# Antibody recognition of an RNA polymerase alpha subunit C-terminal domain-containing protein

How can an antibody cover a surface where hydrocarbon lies beside charges of both signs? Burying nonpolar side chains also strips water from their polar neighbours, which then need new partners. This problem is posed by the helices and strands of an RNA polymerase alpha subunit C-terminal domain-containing protein from Bacillota. All structures and outcomes here are computed, and none has been checked by experiment.

Target sequence: METFYKPLTPAFRSDITAGIHKNMTELNACQPNALVNIQKIGLIQLEKLINALPDGYPIPLERRSGE

Starting antibody Fv: VH: EVQLVESGGGLVQPGGSLRLSCAASGFTIKVSRMNWVRQAPGKGLEWVGEILSSGNKTTTHYAESVKGRFTISRDDSKNSLYLQMNSLKTEDTAVYYCARMPSDAAVQEFFGLGDDPWGQGTTVTVSS VL: DIVMTQTPLSLSVTPGQPASISCKSSQSLVDDYGDNYLNWVLQKPGQSPQRLIYEASIRDSGVPDRFSGSGSGTDFTLKISRVEAEDVGVYYCMQDLELYTFGQGTKLEIK

Modelled complex:
């Protein structure tokens, strides 16, 4: 595992936001339960955080070598 | 099901204007990086421009060949993308596609974003 | 501007034979994290384009494993191990490091 820092560019922020909304749509199609609701709350908070960070903020990215 | 459907193509004279529409379903266009790509008859694909939102800011970018003549916009309430084309030239004759271009690879890995939808295209002919 | 150059521009292949398409960029497409901003897109006759491969080597969902991508930096290759009739169309490489640029396309035909 290696950790890299990827700057939060406008494009990267937009891509993250699109991913959050895709996963939210998938969760909204699930039968509601506590686990589904916790995941939705987590995504809402993640979107708030991502939108609050300044452009260029260093996002840690963990990657396996050779993957 | 994720879909993009273009409309509004037609025949127009040089110097004229035309507005293309793209209706999106199965995903939220507001949070997506949306693009127009065109293909002149018998030619390859050419990127035209993009619109994206990052936080509270909406940003557009255009290819040099269309900058100042084309404007990308969207209507979030209709989940629709638009391309306003002004001062049209014969070299603008093409099939126009709307597309959601590939996301960052890290985002695709983490969120499972692998779908890269393209519309079926709408034909614009600029001729006297 | 990043220029994408494909070779060959046209390829005729007997069914069951391999095919190989090269794509070269005017600038490196690899970032500090090892990601290559290179995609392969196929446009079948009469159809809209569809992505086959992203990050140079990762197949999209539903893409047969006879398609493989390789390369890093400026030199990339798409290989089809055994060409089938359904593989006909025009193959484009596309960079997405700085906005978007397509290669000229490679037309694959069955001979």
């Amino acid at each position: 595992m290696e950790t890299f820092y990827k700057p939060l560019t406008p494009a990267f922020r937009s891509d993250i936001t699109a991913g959050i909304h895709k996963n939210m749509t998938e969760l909204n199609a699930c039968q509601p339960n506590a686990l589904v609701n916790i995941q939705k709350i987590g995504l809402i908070q993640l979107e708030k955080l991502i939108n609050a960070l300044p452009d260029g903020y260093p996002i840690p990215l963990e990657r396996r070598s050779g993957e | 099901e994720v879909q993009l459907v273009e409309s509004g193509g037609g025949l127009v004279q040089p110097g004229g204007s035309l507005r293309l529409s793209c209706a999106a379903s199965g995903f939220t266009i507001k949070v997506s990086r949306m693009n127009w790509v065109r293909q002149a008859p018998g030619k390859g694909l050419e990127w035209v421009g993009e619109i994206l939102s990052s936080g509270n800011k909406t940003t557009t970018h255009y290819a040099e060949s269309v900058k100042g003549r084309f404007t990308i916009s969207r209507d979030d309430s209709k989940n629709s993308l638009y391309l306003q084309m002004n001062s049209l030239k014969t070299e603008d004759t093409a099939v126009y596609y709307c597309a959601r271009m590939p996301s960052d690879a890290a985002v695709q890995e983490f969120f499972g974003l692998g779908d890269d939808p393209w519309g079926q295209g709408t034909t614009v002919t600029v001729s006297s | 501007d990043i220029v994408m150059t494909q070779t060959p521009l046209s390829l005729s292949v007997t069914p069951g034979q391999p095919a190989s398409i090269s794509c070269k960029s005017s600038q490196s497409l690899v970032d500090d994290y090892g990601d290559n901003y290179l995609n392969w897109v196929l446009q079948k006759p009469g159809q809209s384009p569809q992505r086959l491969i992203y990050e140079a080597s990762i197949r999209d969902s539903g893409v047969p494993d006879r398609f493989s991508g390789s390369g890093s930096g400026t030199d990339f290759t798409l290989k089809i191990s055994r060409v089938e009739a359904e593989d006909v169309g025009v193959y484009y490489c596309m960079q997405d490091l700085e906005l978007y640029t397509f290669g000229q396309g490679t037309k694959l035909e069955i001979k």

Numbering runs sequentially along each chain. Each round mutates the working design, the best so far, and only improvements are carried forward.

## The helical face and its rim

In round 1, heavy R33E/V107N gives greatly impaired predicted binding. Heavy R33 originally forms a salt bridge with target D15, while heavy V107 rests against target F12, D15 and I16. The variant cannot be placed reliably, so charge repulsion and lost nonpolar packing are only plausible explanations.

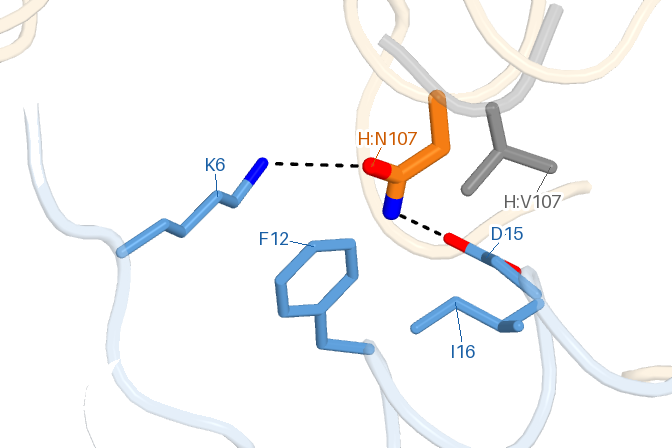
Heavy V107N beside target K6, F12, D15 and I16, with the old side chain gray, the new one orange and target residues blue. Only one of the repeated predictions is pictured each time, with dashes for its possible hydrogen bonds; the discussion ignores those that don't recur across predictions.

For round 2's heavy S53N/L113F, binding probably persists about unchanged. Heavy position 53 keeps its backbone hydrogen bond to target S14. The phenylalanine lies against target A18 and K22, where leucine meets G19 and K22, and heavy F111 gains a backbone hydrogen bond to that lysine, without evident benefit.

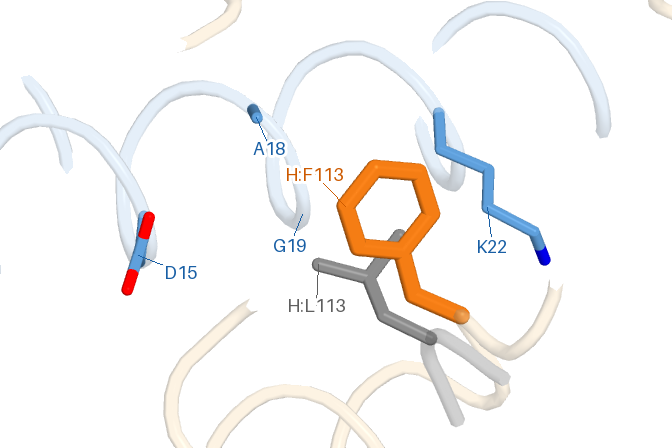
Heavy L113F beside target D15, A18, G19 and K22.

If round 3's heavy R33Y/G55T is tested, it should come out far behind the working design. Tyrosine cannot reproduce the arginine's salt bridge to target D15, and threonine adds bulk where glycine grazes target R13 and N51. No dependable arrangement of the complex emerges, and either mutation could be responsible.

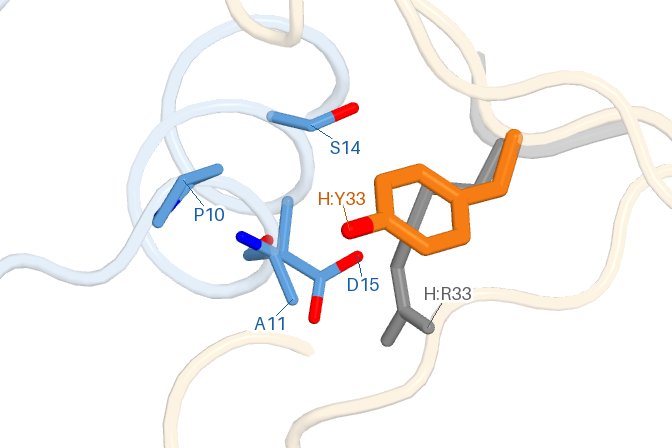
Heavy R33Y beside target P10, A11, S14 and D15.

With heavy N56G/L113F in round 4, the modelled interaction is essentially unaffected. Neither residue at heavy position 56 holds a lasting contact. Phenylalanine again meets target A18 and K22, and heavy F111 gains its backbone bond to that lysine, while heavy S53 loses its own to target S14.

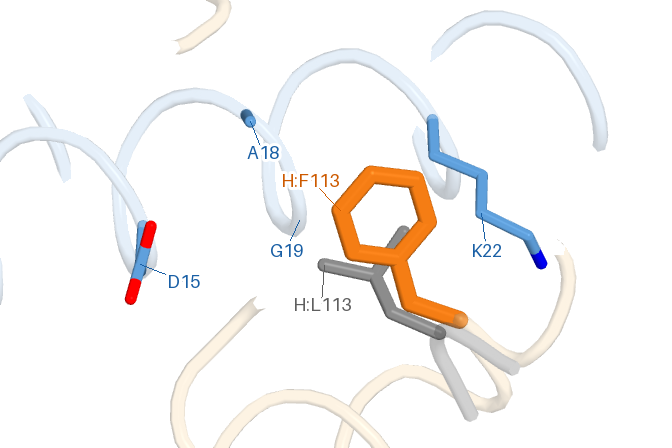
Heavy L113F with target D15, A18, G19 and K22.

For heavy S53R/G114Q in round 5, the prediction is improved binding, and the pair joins the working design. Arginine keeps the backbone bond to target S14 and adds a salt bridge to target E47. Glutamine reaches target K22, which the glycine does not, while heavy L113 withdraws from target G19 and K22. Either new contact may contribute.

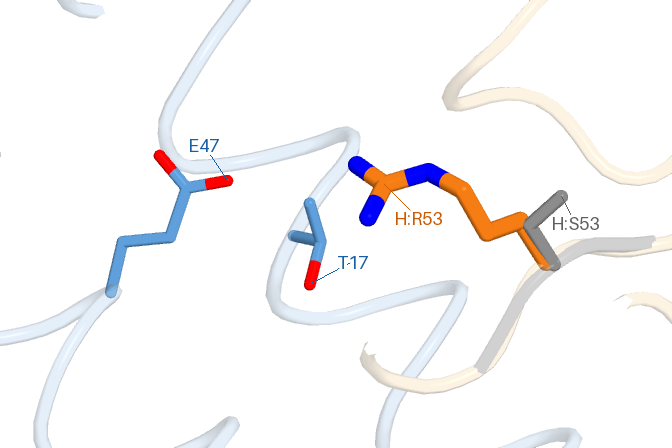
Heavy S53R beside target T17 and E47.

For round 6's heavy G112L, binding probably deteriorates. Both glycine and leucine only brush target K22. Heavy L113 regains its packing there, but heavy F111 loses target L46, suggesting that glycine's small size or flexibility helps seat the neighbouring ring.

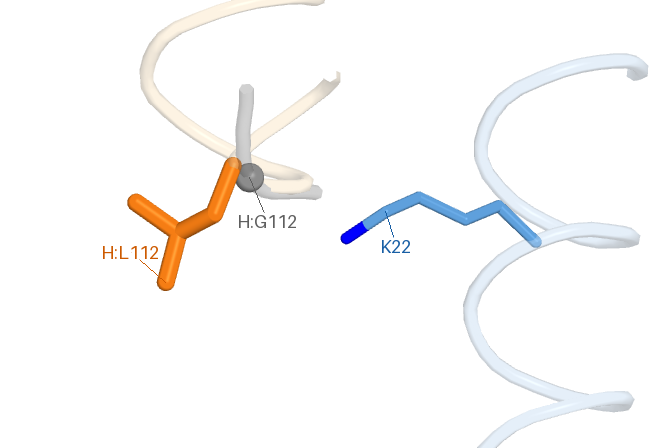
Heavy G112L beside target K22.

If round 7's heavy L113Y is tested, it should come out ahead of the working design, and it is retained. Tyrosine, like leucine, scarcely reaches target K22. Elsewhere, light Y33 trades packing against target Y5 for R63, while heavy L52 and S103 lose packing against target S14 and D15, respectively. These shifts do not explain the gain.

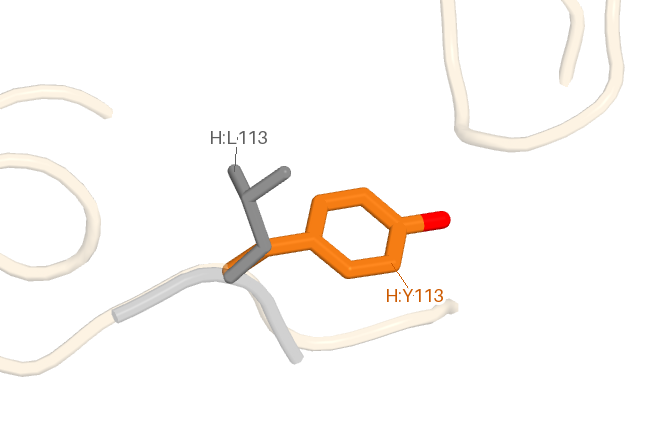
Heavy L113Y, with no target residue near enough to draw.

## The charged region between helix and strand

With heavy R33Q/D104G in round 8, the predicted interaction suffers severely. Two salt bridges disappear: heavy R33 to target D15, and heavy D104 to target K6. Glutamine instead bonds to the backbone of target A11, while glycine keeps a backbone bond to target D15 but gives up packing against target F12 and D15. Neutral hydrogen bonds seem poor substitutes for these charge pairs.

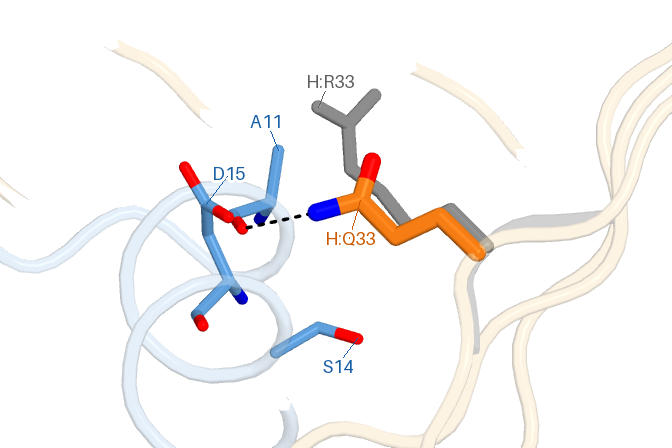
Heavy R33Q beside target A11, S14 and D15.

In round 9, light D31E/L97Y yields improved computed binding, and both mutations are kept. The salt bridge from light D31 to target K6 is lost, and neither new residue steadily touches the target. Light Y33, however, leaves target R63 to pack against and hydrogen-bond with target K6. The benefit may be indirect and cannot be assigned to either mutation.

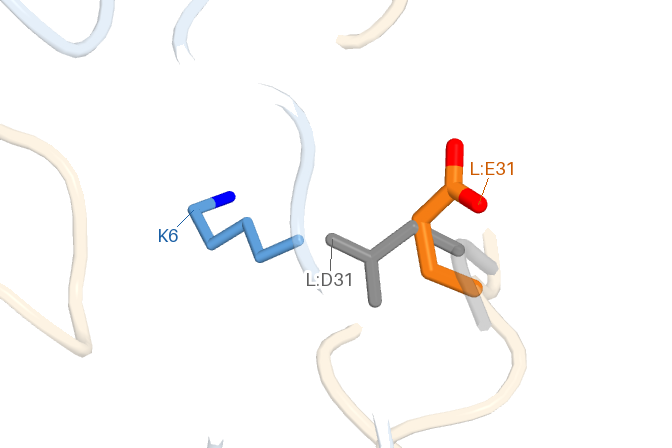
Light D31E beside target K6.

For round 10's heavy R53K, binding probably stays much the same. Both residues make the backbone bond to target S14. The arginine's bridge to target E47 is already absent from the working design, so there is apparently little for lysine to disturb.

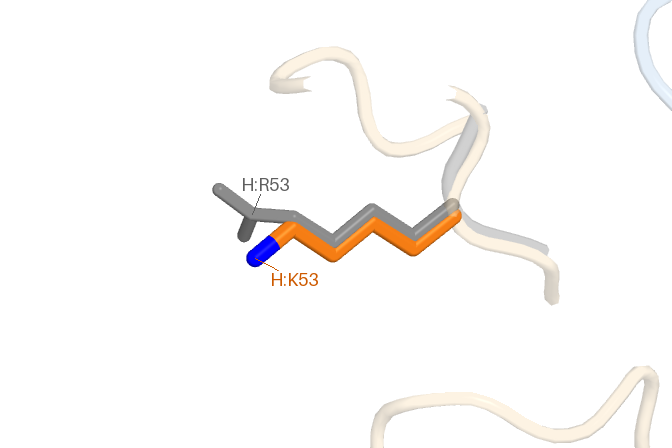
Heavy R53K, with no target residue close enough to appear.

If round 11's heavy R33S/Y113N is tested, it should fall behind the working design. Serine merely skims target S14, giving up the arginine's packing and its bridge to target D15. Asparagine, like tyrosine, hardly meets target K22. The lost arginine is the more visible cause, but round 7 shows that heavy position 113 can matter with little contact.

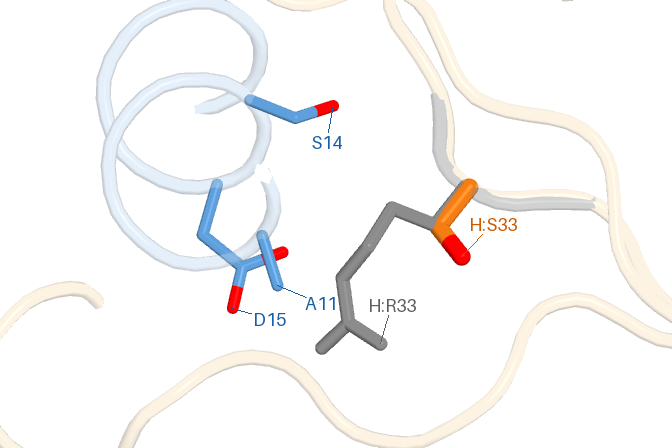
Heavy R33S beside target A11, S14 and D15.

With heavy R53N/D104K in round 12, the modelled interaction suffers badly. Asparagine preserves the backbone bond to target S14, but lysine loses the aspartate's bridge to target K6 and its packing against target F12. A positive charge probably fits poorly near target K6, and a new bridge to that residue from light D35 does not rescue the variant.

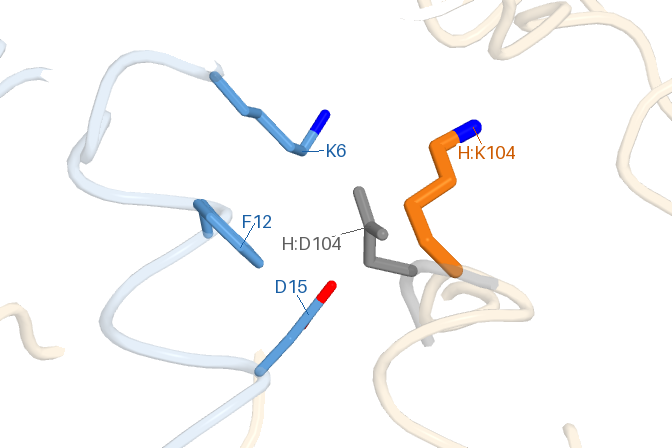
Heavy D104K beside target K6, F12 and D15.

## Packing surfaces and their polar neighbours

For heavy S54A/V107I in round 13, the prediction is sharply impaired binding. Alanine still touches target P10 but lacks the hydroxyl that bonds to its backbone and to target R13. Isoleucine meets the same target residues as valine: F12, D15 and I16. Heavy E109 also loses a salt bridge to target R63. Lost hydrogen bonds, crowding or both may be responsible.

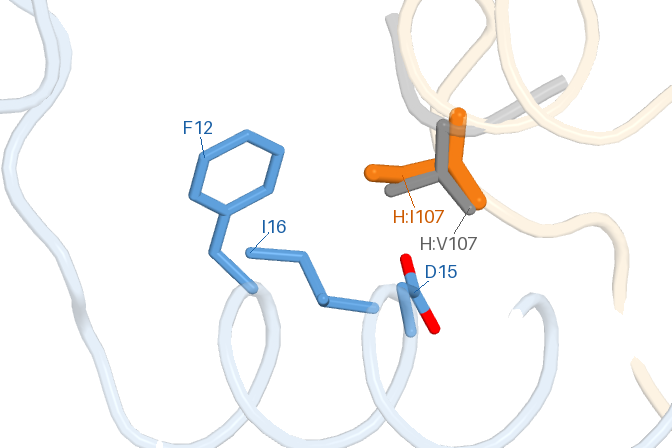
Heavy V107I beside target F12, D15 and I16.

For round 14's heavy G112F/light D32E, binding probably deteriorates greatly. Glutamate keeps the aspartate's packing against target F4, and phenylalanine gains a backbone bond to target K22. Yet heavy E109 loses target R63, and heavy F111 loses target L46 as in round 6. Bulk at heavy position 112 may again disturb the loop, though the light mutation could contribute.

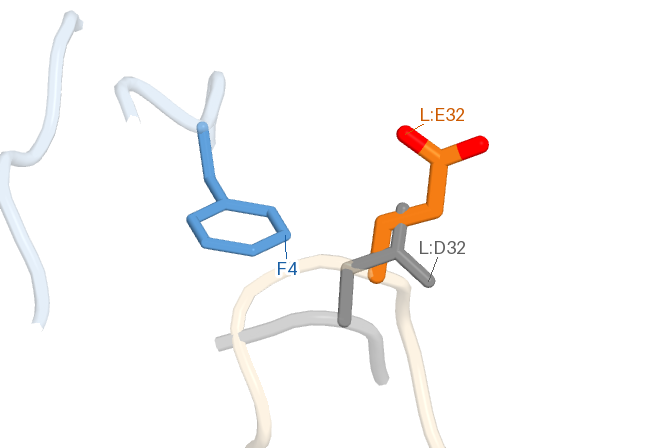
Light D32E beside target F4.

If round 15's heavy D104T/Y113W is tested, it should trail far behind the working design. Threonine keeps the backbone bond to target D15 and touches target K6, but cannot pair with its charge. Tryptophan stays as marginal to target K22 as tyrosine. Light E31 now bridges to target K6, apparently without compensating, and heavy E109 loses target R63.

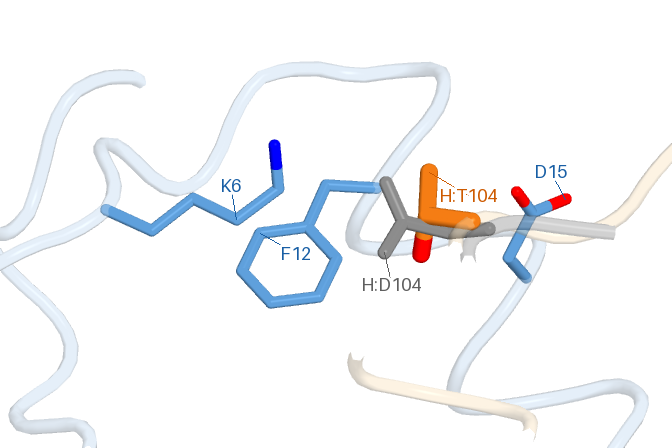
Heavy D104T beside target K6, F12 and D15.

## The whole interface

The best design is that of round 9, carrying heavy S53R/L113Y/G114Q and light D31E/L97Y. It is predicted to bind far better than the starting antibody, with a confidently modelled interface.

Final sequence: VH: EVQLVESGGGLVQPGGSLRLSCAASGFTIKVSRMNWVRQAPGKGLEWVGEILRSGNKTTTHYAESVKGRFTISRDDSKNSLYLQMNSLKTEDTAVYYCARMPSDAAVQEFFGYQDDPWGQGTTVTVSS VL: DIVMTQTPLSLSVTPGQPASISCKSSQSLVEDYGDNYLNWVLQKPGQSPQRLIYEASIRDSGVPDRFSGSGSGTDFTLKISRVEAEDVGVYYCMQDYELYTFGQGTKLEIK

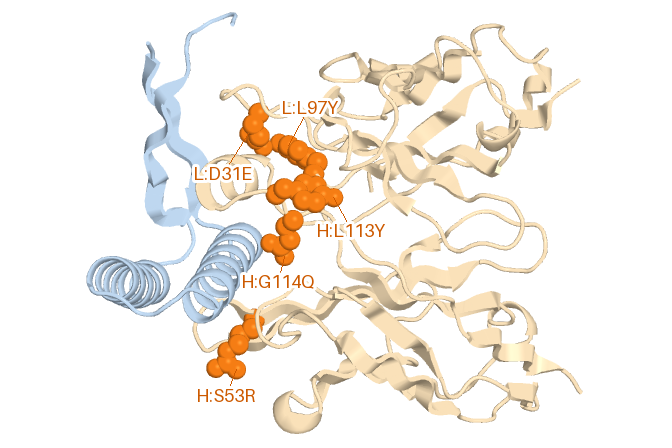
The final complex, with the target pale blue, the binder pale orange and side chains that differ from the start as orange spheres.

The predictions favor complementary charges at the centre: heavy R33 against target D15, and heavy D104 against target K6. Every variant replacing either fares worse, although each also carries another mutation. Nonpolar heavy V31, V107 and F111 cover the target helix, and the hydroxyl of heavy S54 bonds to target P10 and R13. Along the strands, light Y33 and Y37 hydrogen-bond to target K6, while acidic heavy E109 and light D35 pair with target R63.

At the rim, the predictions favor tyrosine at heavy position 113, arginine or lysine at heavy 53 together with glutamine at heavy 114, and the light E31/Y97 pair. They argue against neutralizing or reversing the central charges, putting bulk in place of heavy G112, or removing the heavy S54 hydroxyl while enlarging heavy V107.